# An antibody Fv against a Physalacriaceae PB1 domain-containing protein

Target, a PB1 domain-containing protein from Physalacriaceae (possibly one domain of it): MSTDTDTTATSTSTTDAPKPKYIIAFKGVKRVFLQWPDVADYDALFITLNQHFPEIKPEYKDSYAIQTNDLDICGGIYVDIPRELWGNMGAQISRIRIMDKRESFFVVVLLGLKFYQILMNIEY

Starting Fv: VH: EVHLLESGGNLVQPGGSLRLSCAASGFTFSLYIMSWVRQAPGKGLEWVSGVGRNGDDKDYADAVKGRFTITRDNSKNTLYLQMNSLRAEDTAIYYCAKELIPSDDLYWDSWGQGTLVTVSS VL: DIQMTQSPSSLSASVGDRVTITCQASQDINKFLAWYQQKPGKAPELRIYDADKLQTGVPSRFSGSGSGTDFTFTISSLQPEDIATYYCQQAILLPLTFGPGTKVDIK

A model of the two together, with the target as the first chain:
């Protein structure tokens, strides 16, 4: 028995604005549109990112965090998207920031030490 | 308090070169994307160039690509714009601008007062 | 490049009036839009970011709305210090682009 959902699903794909879903990915000042179907797999995401950001090597993908602020729960703050959640969360957002984890750690260390260094080394 | 001070604006002939500087204070310069935005006399705002936190990631408006180079020296808290092959349409006040927060969202919350570049024969 | 347009190019209103300025993008920019105020002889100042978020310290009479291609900036009760030119700016793609500006004067 064919259900209306299967035949109608083919038809209804045209009623929901069948444009490809895009995510804007950015690192620093550079931006690129990614088409969601092409990057729904986390490893495919990094292959595609390498094409647009040559410094992002797929073999070092664990050195990068994929972040978004595009959900209400984020409160405007960029938070990490865990690898295991990418397939689900990526479908729901339109923007991601790519962060080098070494830069993130270095920034946190520098901010935490900024005030301490002023107290200890005034000329610095 | 965030402070940005541009300098280096001058009168120059077409084809000439100029180097603008922006001295920054009151924030951790190396954490923020920086930008140059210009405004021709009596006209609107035009984004010129931006540079990422480490100085490696840069881009330019089409009108200045190949002629202008943005750089930053995080040890001196200074942003630069090297302007070569200047044209009359480059005449403008040039503003230095700081991103709102280190989110890479490219909104500019602090601006200097600008430095005037005049390109005239 | 994403072209930004603004309407009207200028307006005059009385103190206390509700003022509305619109901005249109040539393609969908989601909510990646800012509004800047530039008073005569001064550098621009950020008022609204992400289409509808008020910058810290900005009076509550200022507001923004919209998404996609159509955006609105509103001053609920115009004050004399609001005399300025207002610019929208998209932040979704490089090159960043500004609208041509809307000049607001007091009658």
């Amino acid at each position: 028995m064919s259900t209306d959902t299967d035949t109608t699903a083919t038809s209804t794909s045209t009623t929901d604005a069948p444009k490809p879903k895009y995510i804007i990915a950015f690192k620093g000042v550079k931006r690129v549109f990614l088409q969601w179907p092409d990057v729904a797999d986390y490893d495919a995401l990094f292959i595609t990112l390498n094409q647009h950001f040559p410094e992002i090597k797929p073999e070092y993908k664990d050195s990068y965090a994929i972040q978004t602020n595009d959900l209400d729960i984020c409160g405007g703050i960029y938070v990490d998207i865990p690898r295991e959640l990418w397939g689900n969360m990526g479908a729901q957002i339109s923007r991601i920031r790519i962060m080098d984890k070494r830069e993130s750690f270095f920034v946190v260390v520098l901010l935490g030490l900024k005030f301490y260094q002023i107290l200890m080394n005034i000329e610095y | 308090e965030v402070h940005l001070l541009e300098s280096g604006g001058n009168l120059v002939q077409p084809g000439g070169s100029l180097r603008l500087s922006c001295a920054a204070s009151g924030f951790t310069f190396s954490l923020y994307i920086m930008s140059w935005v210009r405004q021709a006399p009596g006209k609107g705002l035009e984004w010129v160039s931006g540079v990422g936190r480490n100085g490696d990631d840069k881009d330019y408006a089409d009108a200045v690509k190949g002629r202008f180079t943005i750089t930053r020296d995080n040890s001196k808290n200074t942003l630069y714009l090297q302007m070569n092959s200047l044209r009359a349409e480059d005449t403008a006040i040039y503003y230095c601008a700081k991103e709102l927060i280190p989110s890479d969202d490219l909104y500019w919350d602090s601006w200097g007062q600008g430095t005037l570049v005049t390109v005239s024969s | 490049d994403i072209q930004m347009t603004q309407s009207p190019s200028s307006l005059s209103a009385s103190v206390g009036d509700r003022v509305t300025i619109t901005c249109q993008a040539s393609q969908d920019i989601n909510k990646f839009l800012a509004w800047y105020q530039q008073k005569p002889g001064k550098a621009p100042e950020l008022r609204i970011y992400d289409a509808d978020k008020l910058q810290t310290g900005v009076p509550s009479r200022f507001s923004g709305s919209g998404s996609g291609t159509d955006f609105t900036f509103t001053i609920s009760s115009l004050q004399p210090e609001d005399i300025a030119t207002y610019y929208c700016q998209q932040a979704i793609l490089l090159p960043l682009t500004f609208g041509p500006g809307t000049k607001v004067d007091i009658k």

The starting Fv covered a mixed surface of the target: a loop bearing Val29, hydrophobic strand residues including Ile24 and Phe33, the basic Arg31, Arg95 and Arg97, and Tyr78 in another loop. Numbering runs sequentially along each chain rather than following an antibody scheme.

All structures and binding effects were predicted by computation, with nothing measured experimentally. A script chose the mutations, building each variant on the incumbent, the best design up to that point.

## The Val29 loop and the Ile24/Phe33 patch

The first variant carried heavy-chain Gly50→Ile in CDR-H2, where glycine had only grazed target Val29. It was predicted to bind better and became the incumbent. Ile50 packed against Val29, and heavy-chain Leu31 reached target Leu110. The branched hydrocarbon probably filled a gap beside the valine.

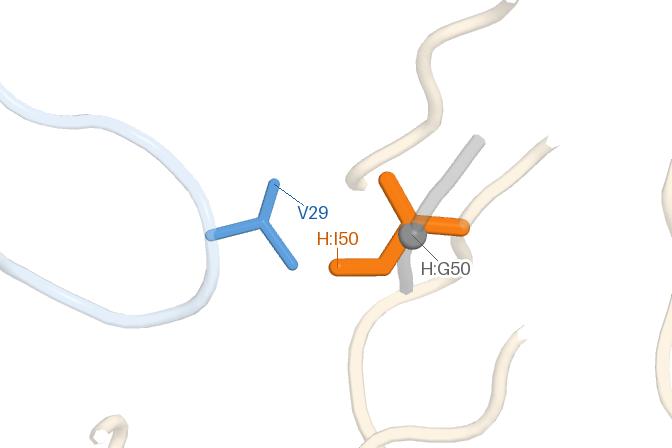
Heavy-chain Gly50→Ile beside target Val29, with the old residue gray, the new one orange and the target blue. These views use one predicted model apiece and draw its polar contacts as dashes; the description keeps to bonds found in a majority of the models.

Heavy-chain Ile33→Lys + light-chain Ile92→Leu replaced isoleucines that lay against target Gly28/Val29 and Ile24/Phe33, respectively. The modelled interaction got weaker, and the pair was dropped. Lys33 kept its neighbors, while Leu92 held Ile24 and formed a backbone hydrogen bond to target Arg31. Both Leu92 and light-chain Leu93 lost Phe33. Either that loss or a charge beside Val29 could have been responsible.

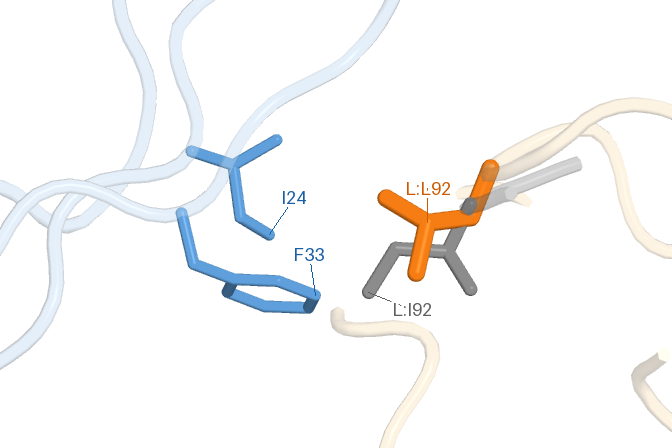
Light-chain Ile92→Leu with target Ile24 and Phe33.

In heavy-chain Ile101→Pro + light-chain Leu94→Met, the isoleucine had no stable target contact and the leucine touched target Val29. Predicted binding was about the same, so the incumbent stayed. Met94 still met Val29, and Pro101 found no steady partner. The light chain gained contacts with target Phe26, Asn69 and Gly76 while the heavy chain lost Leu110, apparently to no net effect.

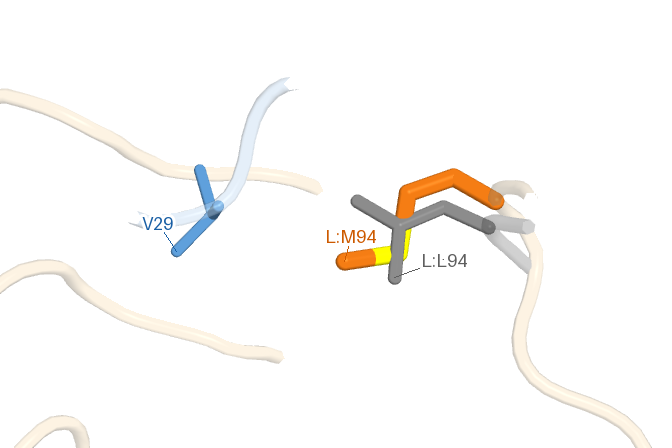
Light-chain Leu94→Met next to target Val29.

Heavy-chain Leu106→Asn + light-chain Ile92→Val altered residues resting on target Arg31 and Ile24/Phe33, respectively. The pair was computed to be unfavorable and was not kept. Val92 retained its partners, but Asn106 scarcely reached Arg31, and the Fv shifted, losing contacts with target Gly28. Leucine may have suited the arginine's hydrocarbon stem better than an amide did, though neither mutation was tested alone.

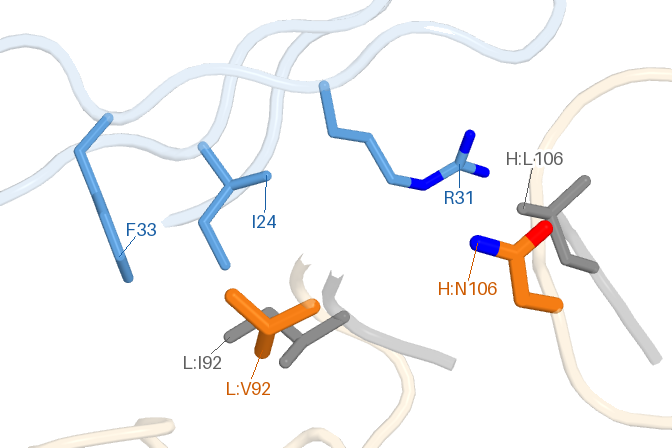
Light-chain Ile92→Val + heavy-chain Leu106→Asn with target Ile24, Arg31 and Phe33.

## CDR-H3, its neighbors and the target's arginines

Heavy-chain Asp104→Ser changed a residue that contacted target Phe26, Gly28 and Arg97 and hydrogen-bonded to Gly28 and Arg31. The modelled interaction hardly changed, and the incumbent stood. Ser104 kept the Arg31 bond and took over target Tyr78 from heavy-chain Ser103, while heavy-chain Arg53 gained a salt bridge to target Glu103. The Arg31 bond used the binder's backbone, which may explain the tolerance.

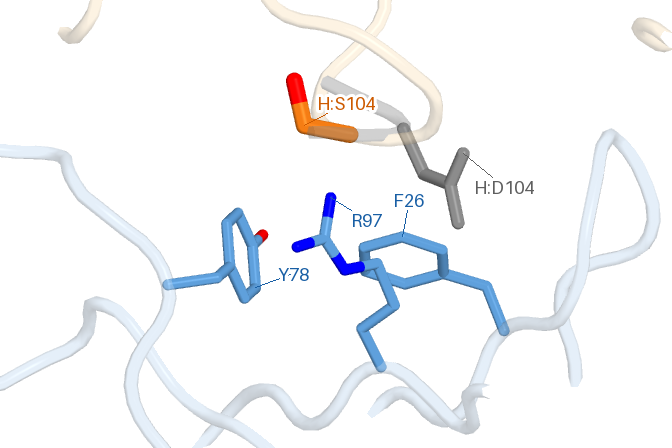
Heavy-chain Asp104→Ser with target Phe26, Tyr78 and Arg97, the old binder overlaid on the new pose.

Next came light-chain Lys31→Arg + Leu94→Phe, where the lysine brushed target Arg95 and the leucine sat against Val29. This variant was predicted to bind worse and was discarded. Phe94 kept Val29. The new arginine paired with target Asp70 but also approached Arg95, so repulsion may have outweighed the salt bridge, or the phenyl ring may have fitted poorly.

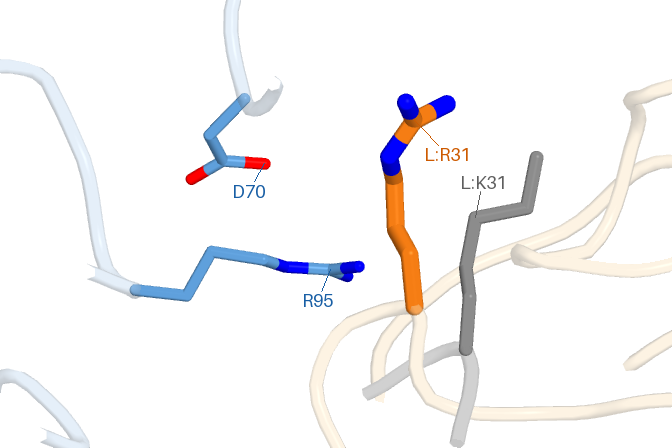
Light-chain Lys31→Arg with target Asp70 and Arg95.

Heavy-chain Lys58→Phe + Ser103→Asp replaced a lysine without a steady partner and a serine that touched target Tyr78 and bonded through its backbone to Arg97. The combination was expected to help and was carried forward. Asp103 kept that bond and met target Met99, while Phe58 only skimmed Val29. Heavy-chain Asp104 gained Tyr78 but lost target Phe26 and its Gly28 hydrogen bond. Both mutations made the Fv more negative, which plausibly suited this arginine-rich site.

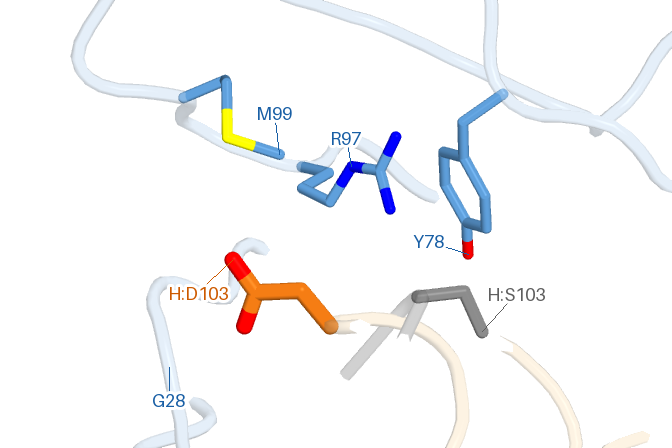
Heavy-chain Ser103→Asp among target Gly28, Tyr78, Arg97 and Met99.

Before heavy-chain Asp105→Asn + Leu106→Trp, the aspartate had a hydrogen bond to target Tyr78 and a salt bridge to Arg95, and the leucine leaned on Arg31. The modelled interaction became much weaker, and neither mutation was retained. Asn105 lost both polar links. Trp106 covered target Val29 and Arg31, while light-chain Leu94 lost Val29. The missing charge was a likely cost, possibly compounded by tryptophan's bulk.

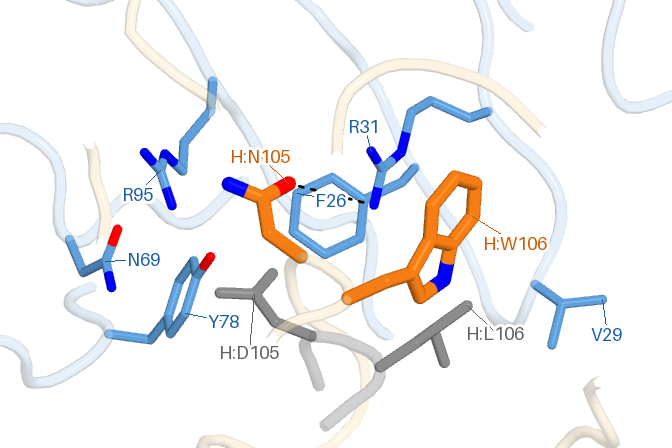
Heavy-chain Asp105→Asn + Leu106→Trp with target residues including Val29, Arg31, Tyr78 and Arg95.

## CDR-H2 and CDR-L1

Heavy-chain Ile50→Trp + Leu106→Ile changed the side chains packed against target Val29 and Arg31, respectively. Predicted binding was far worse, leaving the incumbent in place. The Fv could not be positioned reliably, so no contacts explained the result. Tryptophan may have been too large for the space beside Val29.

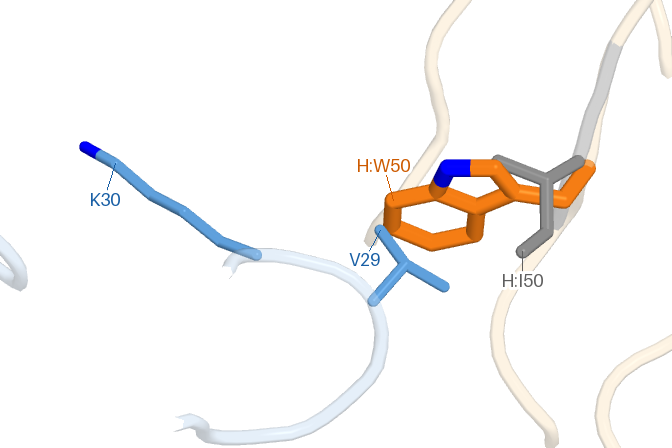
Heavy-chain Ile50→Trp near target Val29 and Lys30, the variant overlaid on the earlier pose.

Heavy-chain Ile50→Thr + Gly52→Pro involved two neighbors of target Val29, the glycine only a marginal one. The pair was computed to be strongly unfavorable and was set aside. Again no dependable binding geometry emerged. Threonine could have weakened hydrophobic packing, or proline could have distorted CDR-H2.

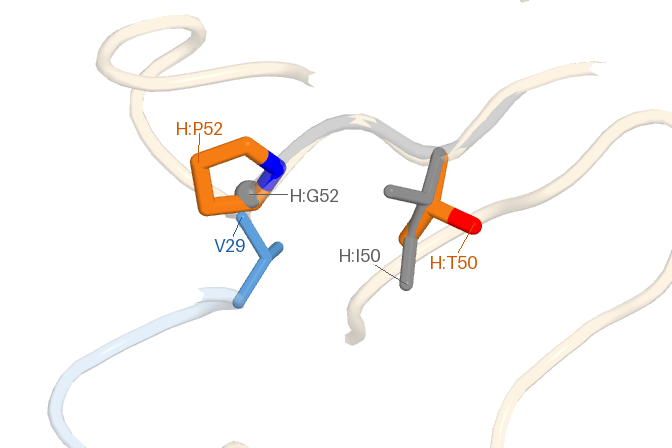
Heavy-chain Ile50→Thr + Gly52→Pro near target Val29, the variant overlaid on the earlier pose.

In heavy-chain Asp104→Ser + light-chain Phe32→Gln, the aspartate by then touched target Tyr78, bridged to Arg97 and bonded to Arg31, while the phenylalanine lay on target Ile24 and Arg95. This variant was predicted to bind better and took over as incumbent. Ser104 kept only its backbone bond to Arg31, and Gln32 stayed on Arg95. Heavy-chain Asp105 gained a hydrogen bond to target Asn69, and light-chain Leu93 reached Ile24. Serine alone had been neutral in an earlier background, so the gain may have come from a polar glutamine beside Arg95 or from the combination.

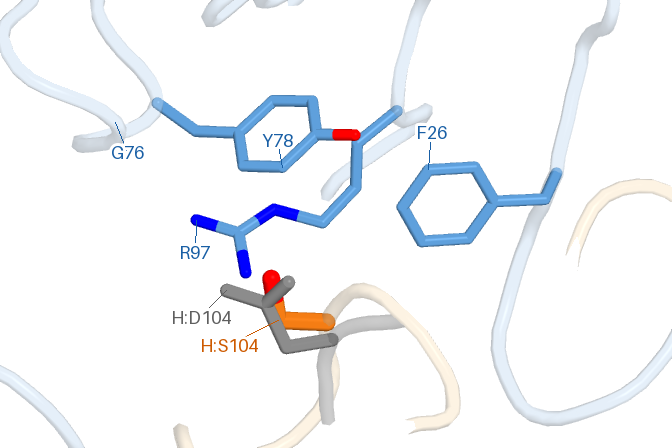
Heavy-chain Asp104→Ser with target Phe26, Gly76, Tyr78 and Arg97.

Light-chain Asn30→Tyr replaced a hydrogen-bond partner of target Ser94. It was computed to be roughly neutral and was not adopted. The tyrosine rested on Ser94 and bonded to the backbone of target Tyr22, seemingly an even trade.

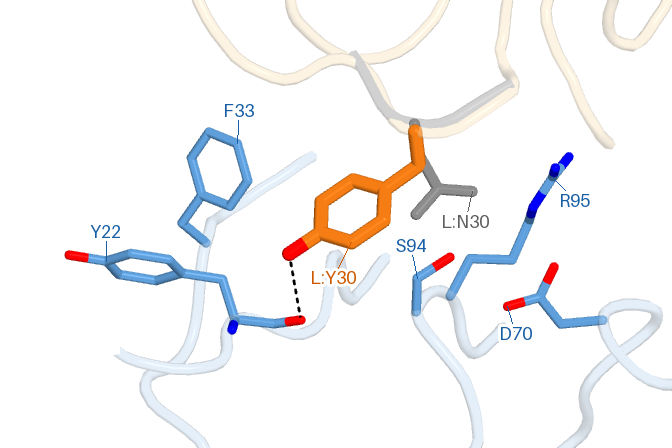
Light-chain Asn30→Tyr with target residues including Tyr22 and Ser94.

Heavy-chain Phe58→Leu altered a residue at the fringe of target Val29. Predicted binding stayed level, and Phe58 remained. Leucine made equally little contact, suggesting that an aromatic ring was not needed there.

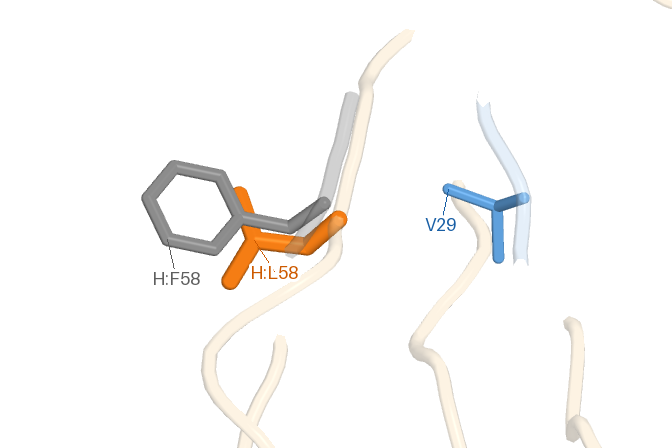
Heavy-chain Phe58→Leu near target Val29.

Heavy-chain Ile50→Ser + light-chain Lys31→His exchanged the isoleucine on target Val29 and the lysine grazing target Arg95. The mutations were expected to hurt considerably and were dropped. Ser50 still touched Val29, but His31 had no lasting contact. Light-chain Asp50 lost its Arg95 salt bridge, and contacts with target Asn69 and Phe33 also went. A small polar residue was probably a poor substitute for isoleucine, although histidine may have contributed.

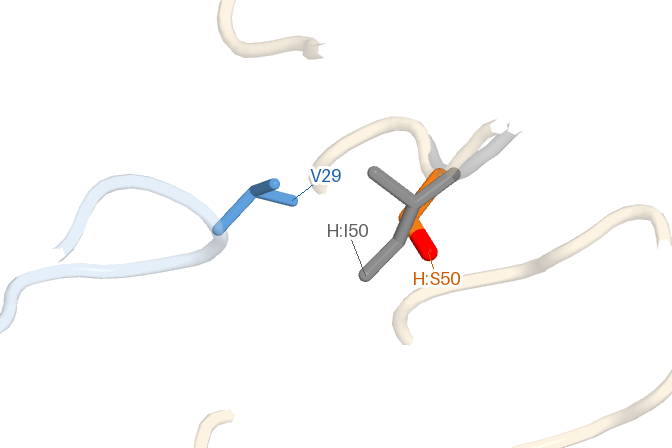
Heavy-chain Ile50→Ser beside target Val29.

## Around target Asn69, Tyr78 and Arg95

Heavy-chain Asp105→Tyr + light-chain Ile92→Val replaced the aspartate linking target Asn69, Tyr78 and Arg95, and the isoleucine on target Ile24/Phe33. The modelled interaction weakened sharply, so the incumbent was kept. Val92 held both partners. Tyr105 hydrogen-bonded to Asn69 and Arg95 but lacked the Tyr78 contact and the salt bridge, suggesting that neutral hydrogen bonds were insufficient.

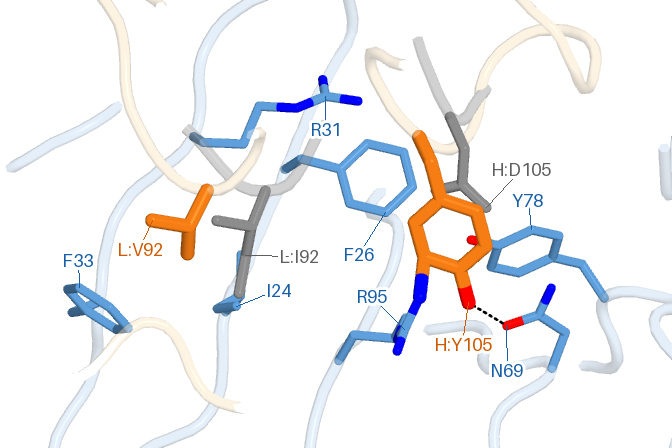
Heavy-chain Asp105→Tyr + light-chain Ile92→Val with target residues including Ile24, Phe33, Asn69, Tyr78 and Arg95.

Heavy-chain Asp103→Ser + Asp105→Asn changed the same linking aspartate along with Asp103, which bonded through its backbone to target Arg97 and sat near Glu103. The variant was predicted to bind much worse and was rejected. Ser103 kept the backbone bond, while Asn105 retained only a hydrogen bond to Tyr78. Any relief of repulsion from Glu103 apparently failed to offset the lost Arg95 and Asn69 links.

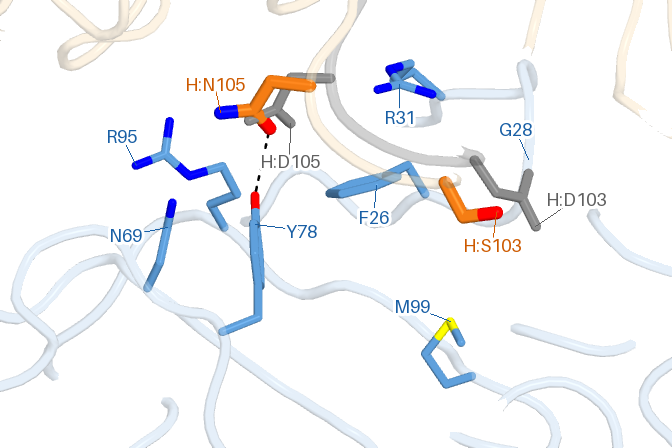
Heavy-chain Asp103→Ser + Asp105→Asn with target residues including Asn69, Tyr78, Arg95 and Met99.

Heavy-chain Asp105→Trp mutated the partner of target Asn69, Tyr78 and Arg95 on its own. It was computed to be highly unfavorable and was not kept. Trp105 lay against target Ile24 instead, and the light chain lost contacts with Ser94 and Arg95. A bulky, uncharged ring probably disrupted the surrounding polar network.

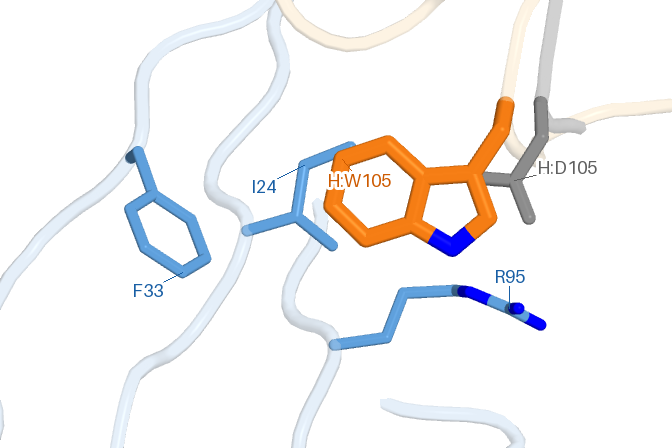
Heavy-chain Asp105→Trp with target Ile24, Phe33 and Arg95, the old binder overlaid on the new pose.

## The whole interface

Best design overall: VH: EVHLLESGGNLVQPGGSLRLSCAASGFTFSLYIMSWVRQAPGKGLEWVSIVGRNGDDFDYADAVKGRFTITRDNSKNTLYLQMNSLRAEDTAIYYCAKELIPDSDLYWDSWGQGTLVTVSS VL: DIQMTQSPSSLSASVGDRVTITCQASQDINKQLAWYQQKPGKAPELRIYDADKLQTGVPSRFSGSGSGTDFTFTISSLQPEDIATYYCQQAILLPLTFGPGTKVDIK

It carried heavy-chain Gly50→Ile + Lys58→Phe + Ser103→Asp + Asp104→Ser and light-chain Phe32→Gln. It was predicted to bind far better than the starting Fv, with a confidently modelled interface.

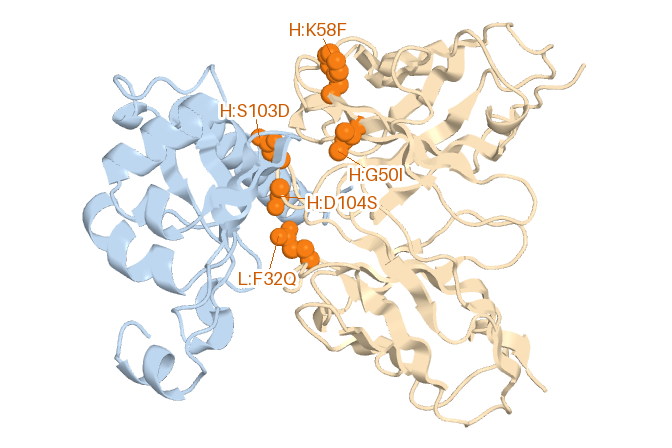
The final complex, with the target pale blue, the binder pale orange and side chains that differ from the start as orange spheres.

The predictions most consistently favored aspartate at heavy-chain 105, facing target Arg95, Tyr78 and Asn69, with light-chain Asp50 also pairing with Arg95. They favored a medium-sized hydrophobic residue, isoleucine, at heavy-chain 50 against target Val29. On the weaker evidence of paired mutations, they preferred heavy-chain Leu106 on target Arg31, light-chain Ile92 on Ile24/Phe33, and acidic heavy-chain Asp103 with an uncharged residue at 58. Small heavy-chain Ser104 with polar light-chain Gln32 was likewise favored as a pair.

The main changes to avoid were neutral replacements at heavy-chain 105 and, judging from paired mutations, polar or very bulky residues at heavy-chain 50. Variants that placed a positive charge against target Val29 or close to Arg95 were also predicted to bind worse.